Designing a helical minibinder against a C_GCAxxG_C_C family protein

A tyrosine stands out on the target surface, its ring set among helices rich in alanine, glycine and branched hydrocarbon side chains. The target is a bacterial C_GCAxxG_C_C family protein, and the binder is a 78-residue chain with three helices. All structures and binding effects here are computed; no binder was made or tested.

Target sequence: MDLKDELVLKAATGFGGGVGGRGALCGIISGSVMVIGLKHGRGREDDMSVAINAYLRCSQLLDWFKQEFGSEMCSNLTGGVDFRDPEQLAKFYATGHEKCIEMAGKTAVKLAELLE

Starting binder: GYSNKEIKKILKLGWKIIEKFLQPDELVEKILKEMNDNGKITKEELDELIKKFEKQKKKWEKEAEKFEEVIEKIEKKD

Backbone model:
């Protein structure tokens, strides 16, 4: 993994557990939004039209995700796990994230379609 | 635009980001063992939770294989 990839991976960390562990926006969505940004994002030499195009693609992803899985919020998808609590986190990863694993796989397929 | 190689790289990085969210490391087992040491769960509960954790890791591996099939299809378009 090169230095640029490492920086992206580090920058993604805070989106875990529904943004900072509190059960807000699902990390699968956050990670996918970052991927859309890597291809369609507004760089230093780009004007606002690039950002608006990226918003539209992210919006398509969120609409699909919400229709497919019922919510964009980690708390609704997991039943309210607080990832800031080590014991809740450990029990969730041991028993309760099979749905999230399935969602990740389906979202990866959708994301590949959106990047074409 | 982006080449199929660049799209594959971006998708693989996205998979790694999501993997970091969904596939914790050995910390999970350490926390579960500490809960058992502190009397919060029984040994039987600990063993069952570890067994379930291994099942979840296998499910992730299956999803990762499906993801690799998606990546391979992008290559074949070249």
């Amino acid at each position: 993994m090169d230095l640029k990839d490492e920086l992206v991976l580090k920058a993604a960390t805070g989106f875990g557990g529904g943004v900072g562990g509190r059960g807000a926006l699902c990390g699968i969505i956050s990670g996918s939004v970052m991927v859309i940004g890597l291809k369609h994002g507004r760089g230093r030499e780009d004007d606002m039209s690039v950002a608006i195009n990226a918003y539209l693609r992210c919006s398509q992803l969120l609409d699909w995700f919400k229709q497919e899985f019922g919510s964009e919020m980690c708390s609704n998808l997991t039943g309210g796990v607080d990832f800031r609590d080590p014991e809740q986190l450990a029990k969730f990863y041991a028993t309760g994230h099979e749905k999230c694993i399935e969602m990740a796989g389906k979202t990866a397929v959708k994301l590949a379609e959106l990047l074409e | 635009g982006y080449s199929n190689k660049e799209i594959k790289k971006i998708l693989k990085l996205g998979w790694k980001i999501i993997e970091k969210f969904l596939q914790p490391d050995e910390l999970v087992e350490k926390i579960l063992k500490e809960m058992n040491d502190n009397g919060k769960i029984t040994k039987e509960e600990l063993d069952e939770l570890i067994k379930k954790f291994e099942k979840q890791k296998k499910k992730w591996e299956k999803e990762a294989e499906k993801f690799e099939e998606v990546i391979e299809k992008i290559e074949k378009k070249d």

That tyrosine is target Tyr93, which hydrogen-bonds to the backbone of binder Phe21. Each step introduces three mutations into the running best, initially the starting binder, so an outcome belongs to the whole set.

The first step combines Lys9Arg, Leu11Tyr and Glu63Ala. In helix 1, Lys9 pairs with target Asp2 and Leu11 rests on target Leu111, Ala112 and Leu115; in helix 3, Glu63 meets target Ile101. When you put these into the binder, predicted affinity falls. Arg9 adds a salt bridge to target Asp5, but Tyr11 loses Leu111 and Ala63 scarcely reaches Ile101. Lost packing probably outweighs the extra charge pair.

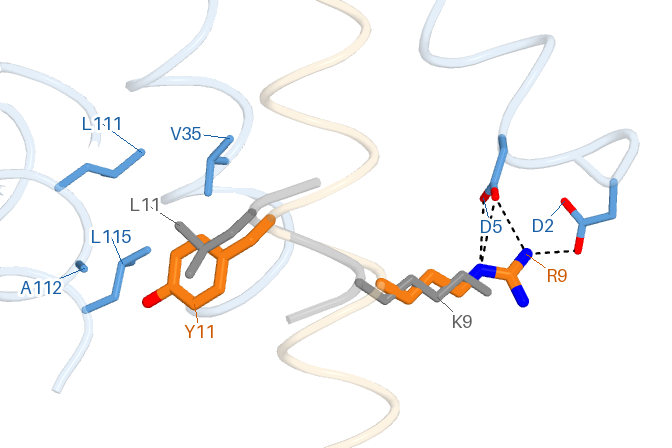
Leu11Tyr and Lys9Arg near target Asp2, Asp5, Leu111 and Leu115, with old side chains gray, new ones orange and target residues blue. Only one of the repeated predictions is pictured each time, with dashes for its possible hydrogen bonds; the text counts only contacts that most of the models share.

Next come Leu13Trp, Gln56Ala and Lys59His. Leu13 touches target Asp5 and Val8, while Gln56 and Lys59 share target Glu98. If these are engineered in, the target is expected to find a looser partner. Trp13 and His59 make hydrogen bonds, but Trp13 leaves Val8 and Ala56 only grazes the surface, which may explain the loss.

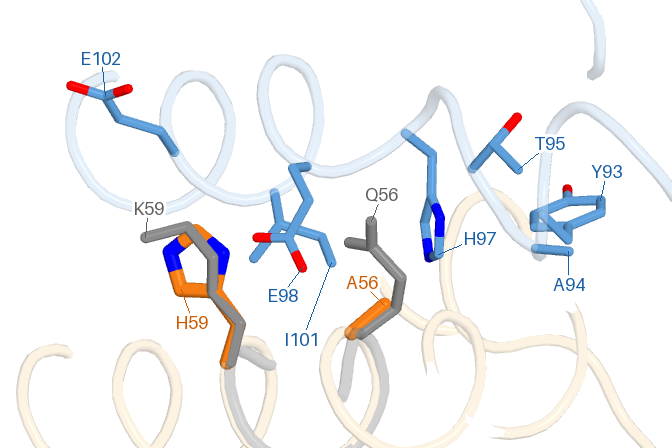
Gln56Ala and Lys59His beside target His97, Glu98 and Ile101.

Tyr2Leu, Lys9Arg and Gln56Ser alter residues that bond to the target's Leu38 backbone, Asp2 and Glu98 backbone, respectively. So changed, the binder is predicted to bind about as before. Arg9 switches to target Asp5 and both backbone bonds disappear, suggesting that they contribute little.

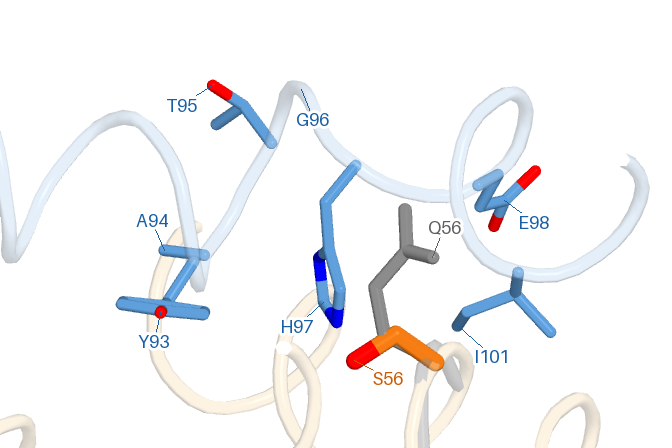
Gln56Ser near target Tyr93, His97 and Ile101.

Leu22Phe, Pro24Ser and Leu32Pro follow. Leu22 lies against target Ile28 and Cys100, loop residue Pro24 against target Tyr93, and Leu32 against target Ala90. With these in place, modelled affinity falls sharply. Phe22 still packs but loses its backbone bond to target His97, while Ser24 and Pro32 make no lasting contact. Proline lacks a backbone amide hydrogen and may also distort helix 2.

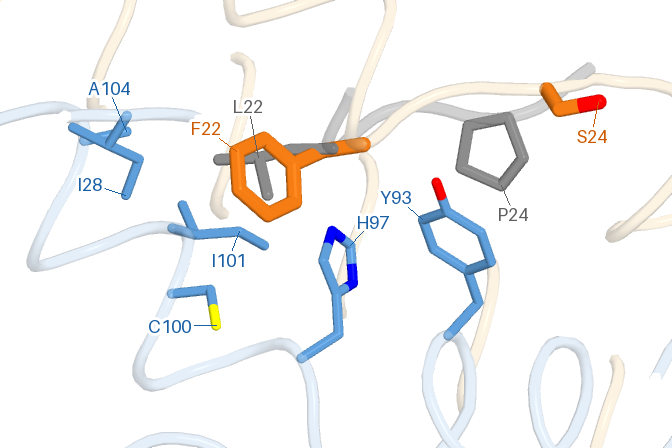
Leu22Phe and Pro24Ser near target Ile28, Tyr93, His97 and Cys100.

Lys9Asp, Leu22Val and Glu63Phe revisit the binder's contacts with target Asp2, Ile28 and Ile101, respectively. The target is expected to find this a much looser partner. Val22 and Phe63 both pack, but Asp9 loses the salt bridge. Placing a carboxylate near target Asp2 and Asp5 may cause repulsion.

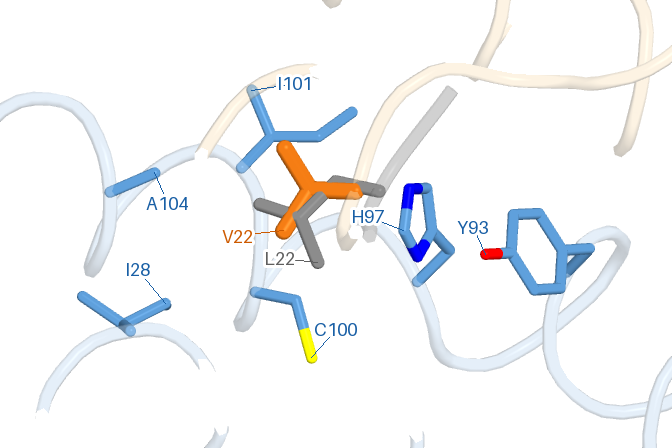
Leu22Val among target Ile28, His97, Cys100 and Ala104.

Val70Phe, Ile74Val and Lys77Arg change the binder's C-terminal end. Val70 grazes target Val109 and Ala112, Ile74 has no steady partner, and Lys77 pairs with target Glu116. The resulting binder is predicted to bind more readily, and it becomes the running best. Phe70 now packs on Val109 and Ala112, Val74 brushes Ala112, and Arg77 keeps the salt bridge. The ring plausibly bridges a gap that valine leaves open.

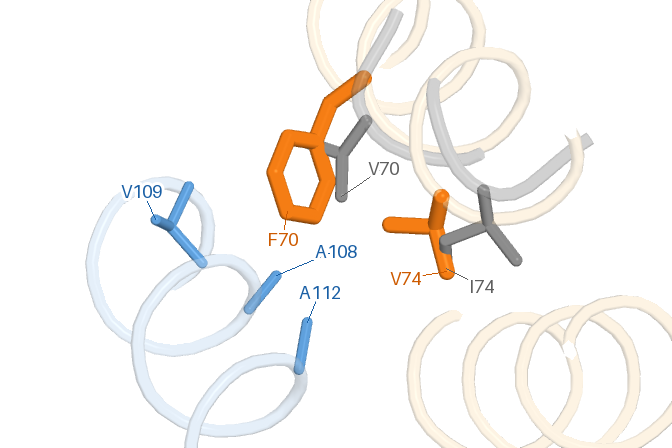
Val70Phe and Ile74Val opposite target Ala108, Val109 and Ala112.

Ile18Arg, Leu32Phe and Phe70His replace residues lying on target Ile28, Ala90 and the Val109–Ala112 patch, respectively. When you introduce them, computed affinity drops steeply. Arg18 hydrogen-bonds to target Ser32 and Phe32 broadens its contact, but His70 loses Ala112. Bringing a charge and a polar ring onto largely nonpolar surfaces is the likely cost.

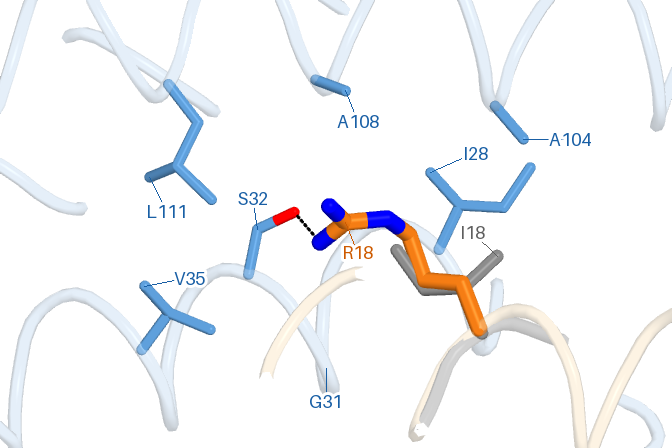
Ile18Arg near target Ile28 and Ser32.

The next step makes Ile10Tyr, Gly14Leu and Met35Arg. Ile10 contacts target Val35 and Leu38, Gly14 hardly meets Val35, and Met35 lies on target Glu87 and Lys91. The target is expected to find an essentially unchanged partner. Tyr10 adds target Lys39, Leu14 reaches into a hollow lined by target Gly31, Ser32, Val35, Ala108 and Leu111, and Arg35 pairs with Glu87 but leaves Lys91. Losses elsewhere may offset these gains.

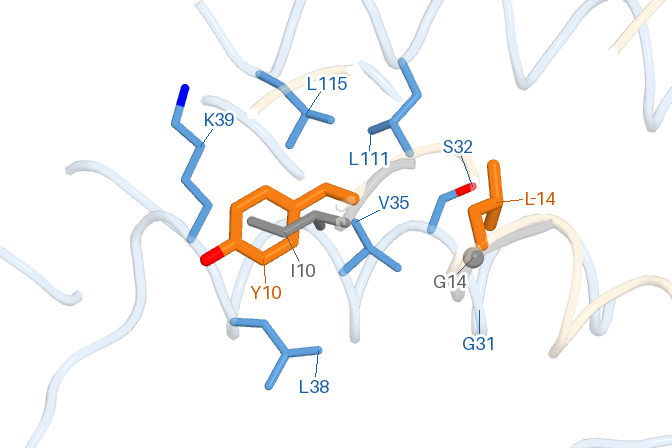
Ile10Tyr and Gly14Leu beside target Gly31, Val35, Leu38 and Leu111.

Gly1Ser, Gly14Phe and Leu22Val are then tried. Gly1 has no stable contact, Gly14 skims target Val35, and Leu22 touches target Cys100 while its backbone bonds to target His97. Carrying these, the binder is predicted to bind more readily and becomes the running best. Ser1 remains free, Phe14 occupies the hollow and reaches target Thr107, and Val22 adds packing on target Ile28, His97 and Ile101. Filling the hollow with a ring probably helps, although no variant isolates that effect.

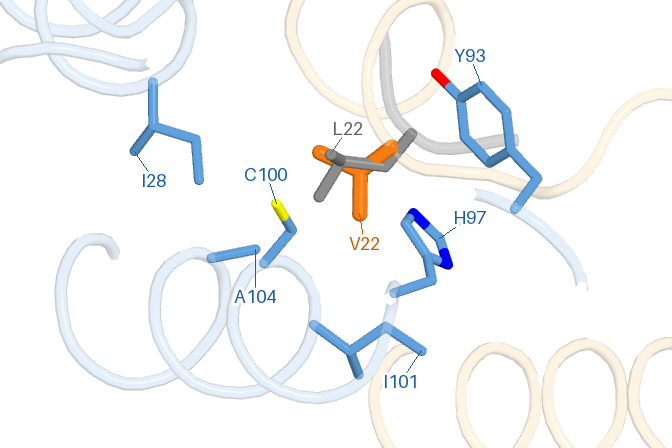
Leu22Val against target Ile28, His97, Cys100 and Ile101.

Ile10Ala, Phe14Leu and Lys40Gly affect Ile10's packing on target Val35, Lys39 and Leu115, the ring in the hollow, and a loop salt bridge to target Glu87. Once they are in, predicted affinity falls. Ala10 makes only glancing contact, Leu14 misses target Thr107, and Gly40 loses the bridge. Each shorter side chain could contribute.

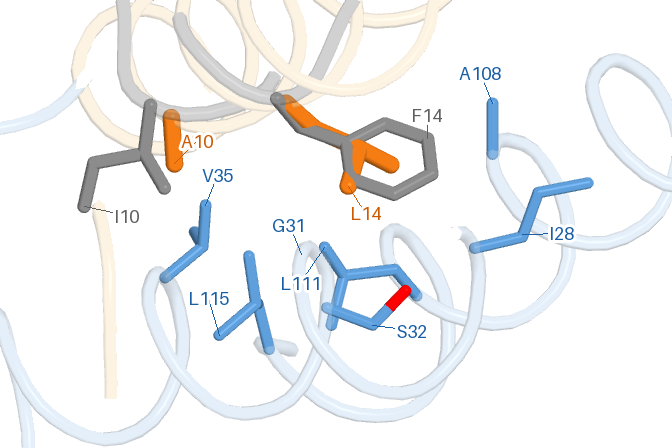
Phe14Leu and Ile10Ala near target Gly31, Val35, Leu111 and Leu115.

Lys52Arg, Lys59Gln and Glu63Asp all lie in helix 3. Lys52 brushes target Ala94 and Thr95, Lys59 pairs with target Glu98, and Glu63 rests on target Ile101 and Gly105. The target is expected to find this a far looser partner. Arg52 bonds to the Thr95 backbone, but Gln59 disengages and Asp63 loses Gly105. The missing charge pair and aspartate's poor helix propensity are plausible causes.

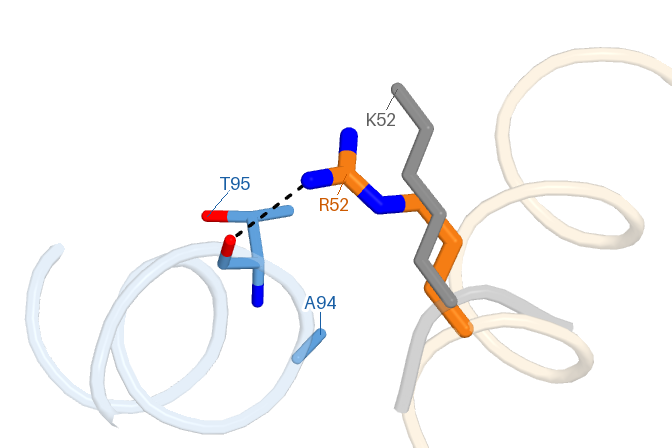
Lys52Arg beside target Ala94 and Thr95.

Leu13Met, Phe14Gln and Val74Leu come next. Leu13 sits on target Asp5 and Val8, Phe14 fills the hollow, and Val74 grazes target Ala112. This binder is predicted to bind less readily. Met13 spreads its contacts and Leu74 stays marginal. Gln14 hydrogen-bonds to target Ser32 but leaves target Gly31 and Thr107, probably a poor exchange for aromatic packing.

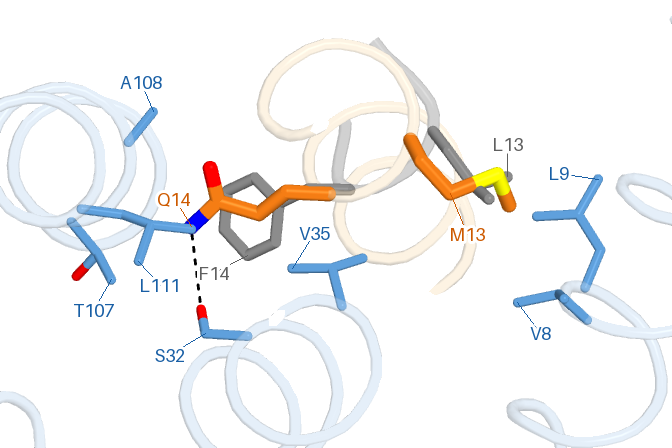
Phe14Gln and Leu13Met near target Val8, Leu9, Ser32 and Val35.

Ile7His, Ile10Met and Gln56Leu replace two isoleucines touching target Leu115 and a glutamine bonded to the target's Glu98 backbone. When you make these changes, modelled affinity declines. His7 bonds to the target's Ala112 backbone, Leu56 trades its bond for packing, and Met10 retains only target Val35. Thinner coverage at position 10 may be responsible.

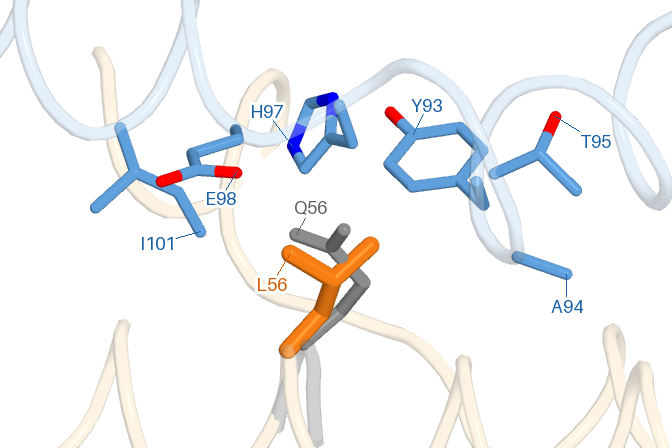
Gln56Leu against target Ala94, His97 and Glu98.

Ile10Leu, Phe53Leu and Gln56Ser alter contacts with the target's Val35–Lys39–Leu115 patch, Ala94 and Glu98, respectively. The target is expected to find much the same partner. Leu10 keeps the patch and adds target Leu38, while Leu53 still covers Ala94, so both seem adequate substitutes. Ser56 again forgoes the hydrogen bond without evident penalty.

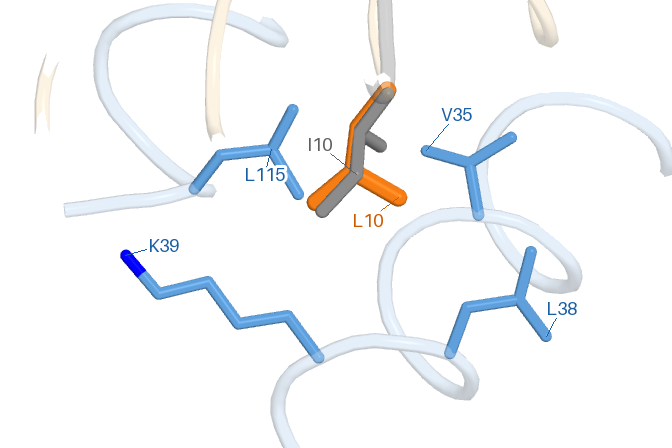
Ile10Leu among target Val35, Leu38, Lys39 and Leu115.

Phe14Asp, Lys40Arg and Trp60Arg change the ring in the hollow, the partner of target Glu87, and a ring lying on target Ile101 and Ala104. With them, the binder is predicted to bind far less readily. Arg40 preserves the salt bridge, but Asp14 holds only target Val35 and Leu111, and Arg60 loses Ala104. Both likely pay to shed water while covering less nonpolar surface.

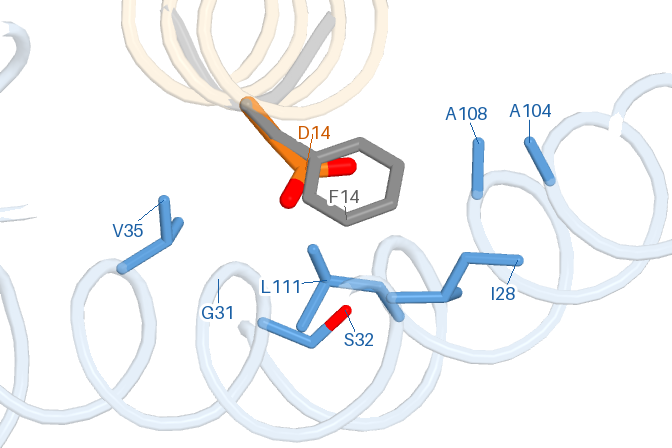
Phe14Asp near target Gly31, Val35, Ala108 and Leu111.

Phe21Ala, Gln23Ile and Gln56Arg follow. Phe21 nestles against target Ala12, Thr13, Phe15, Gly16 and Gly27, Gln23 skims target Tyr93 and His97, and Gln56 bonds to the target's Glu98 backbone. When you put these in, predicted affinity falls. Ile23 packs on target Leu89 and Tyr93, and Arg56 bonds to the Tyr93 backbone. Ala21 keeps only its backbone bond, and the emptied pocket is the probable cost.

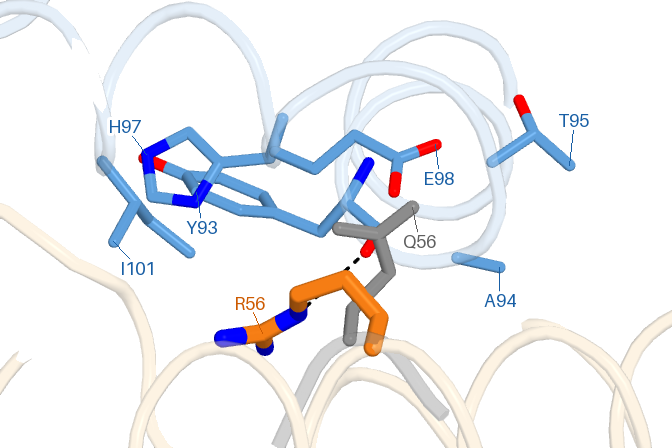
Gln56Arg beside target Tyr93, His97 and Glu98.

The best design overall carries Gly1Ser, Gly14Phe, Leu22Val, Val70Phe, Ile74Val and Lys77Arg. It is predicted to bind better than the starting binder, with a confidently modelled interface.

Final binder: SYSNKEIKKILKLFWKIIEKFVQPDELVEKILKEMNDNGKITKEELDELIKKFEKQKKKWEKEAEKFEEFIEKVEKRD

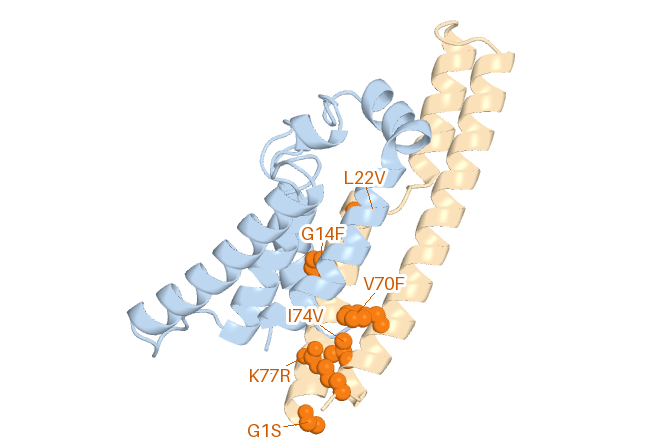
The final complex, with the target pale blue, the binder pale orange and side chains that differ from the start as orange spheres.

The predictions favor large nonpolar side chains over the target's small residues: binder Phe14 above Gly31 and Ala108, Phe21 beside Gly16 and Gly27, Trp60 over Ala104, and Phe70 against Ala112. Binder positions 10, 11 and 22 suit branched hydrocarbons, with tyrosine also tolerated at 10. Around this core, the favored design places positive charges at binder positions 40, 59 and 77, facing target Glu87, Glu98 and Glu116, while position 56 tolerates serine. Although the mutations were never tried singly, the predictions argue against charged or polar replacements at binder positions 14, 18, 60 and 70, an acid at 9, proline within helix 2, and giving up close packing to gain a hydrogen bond.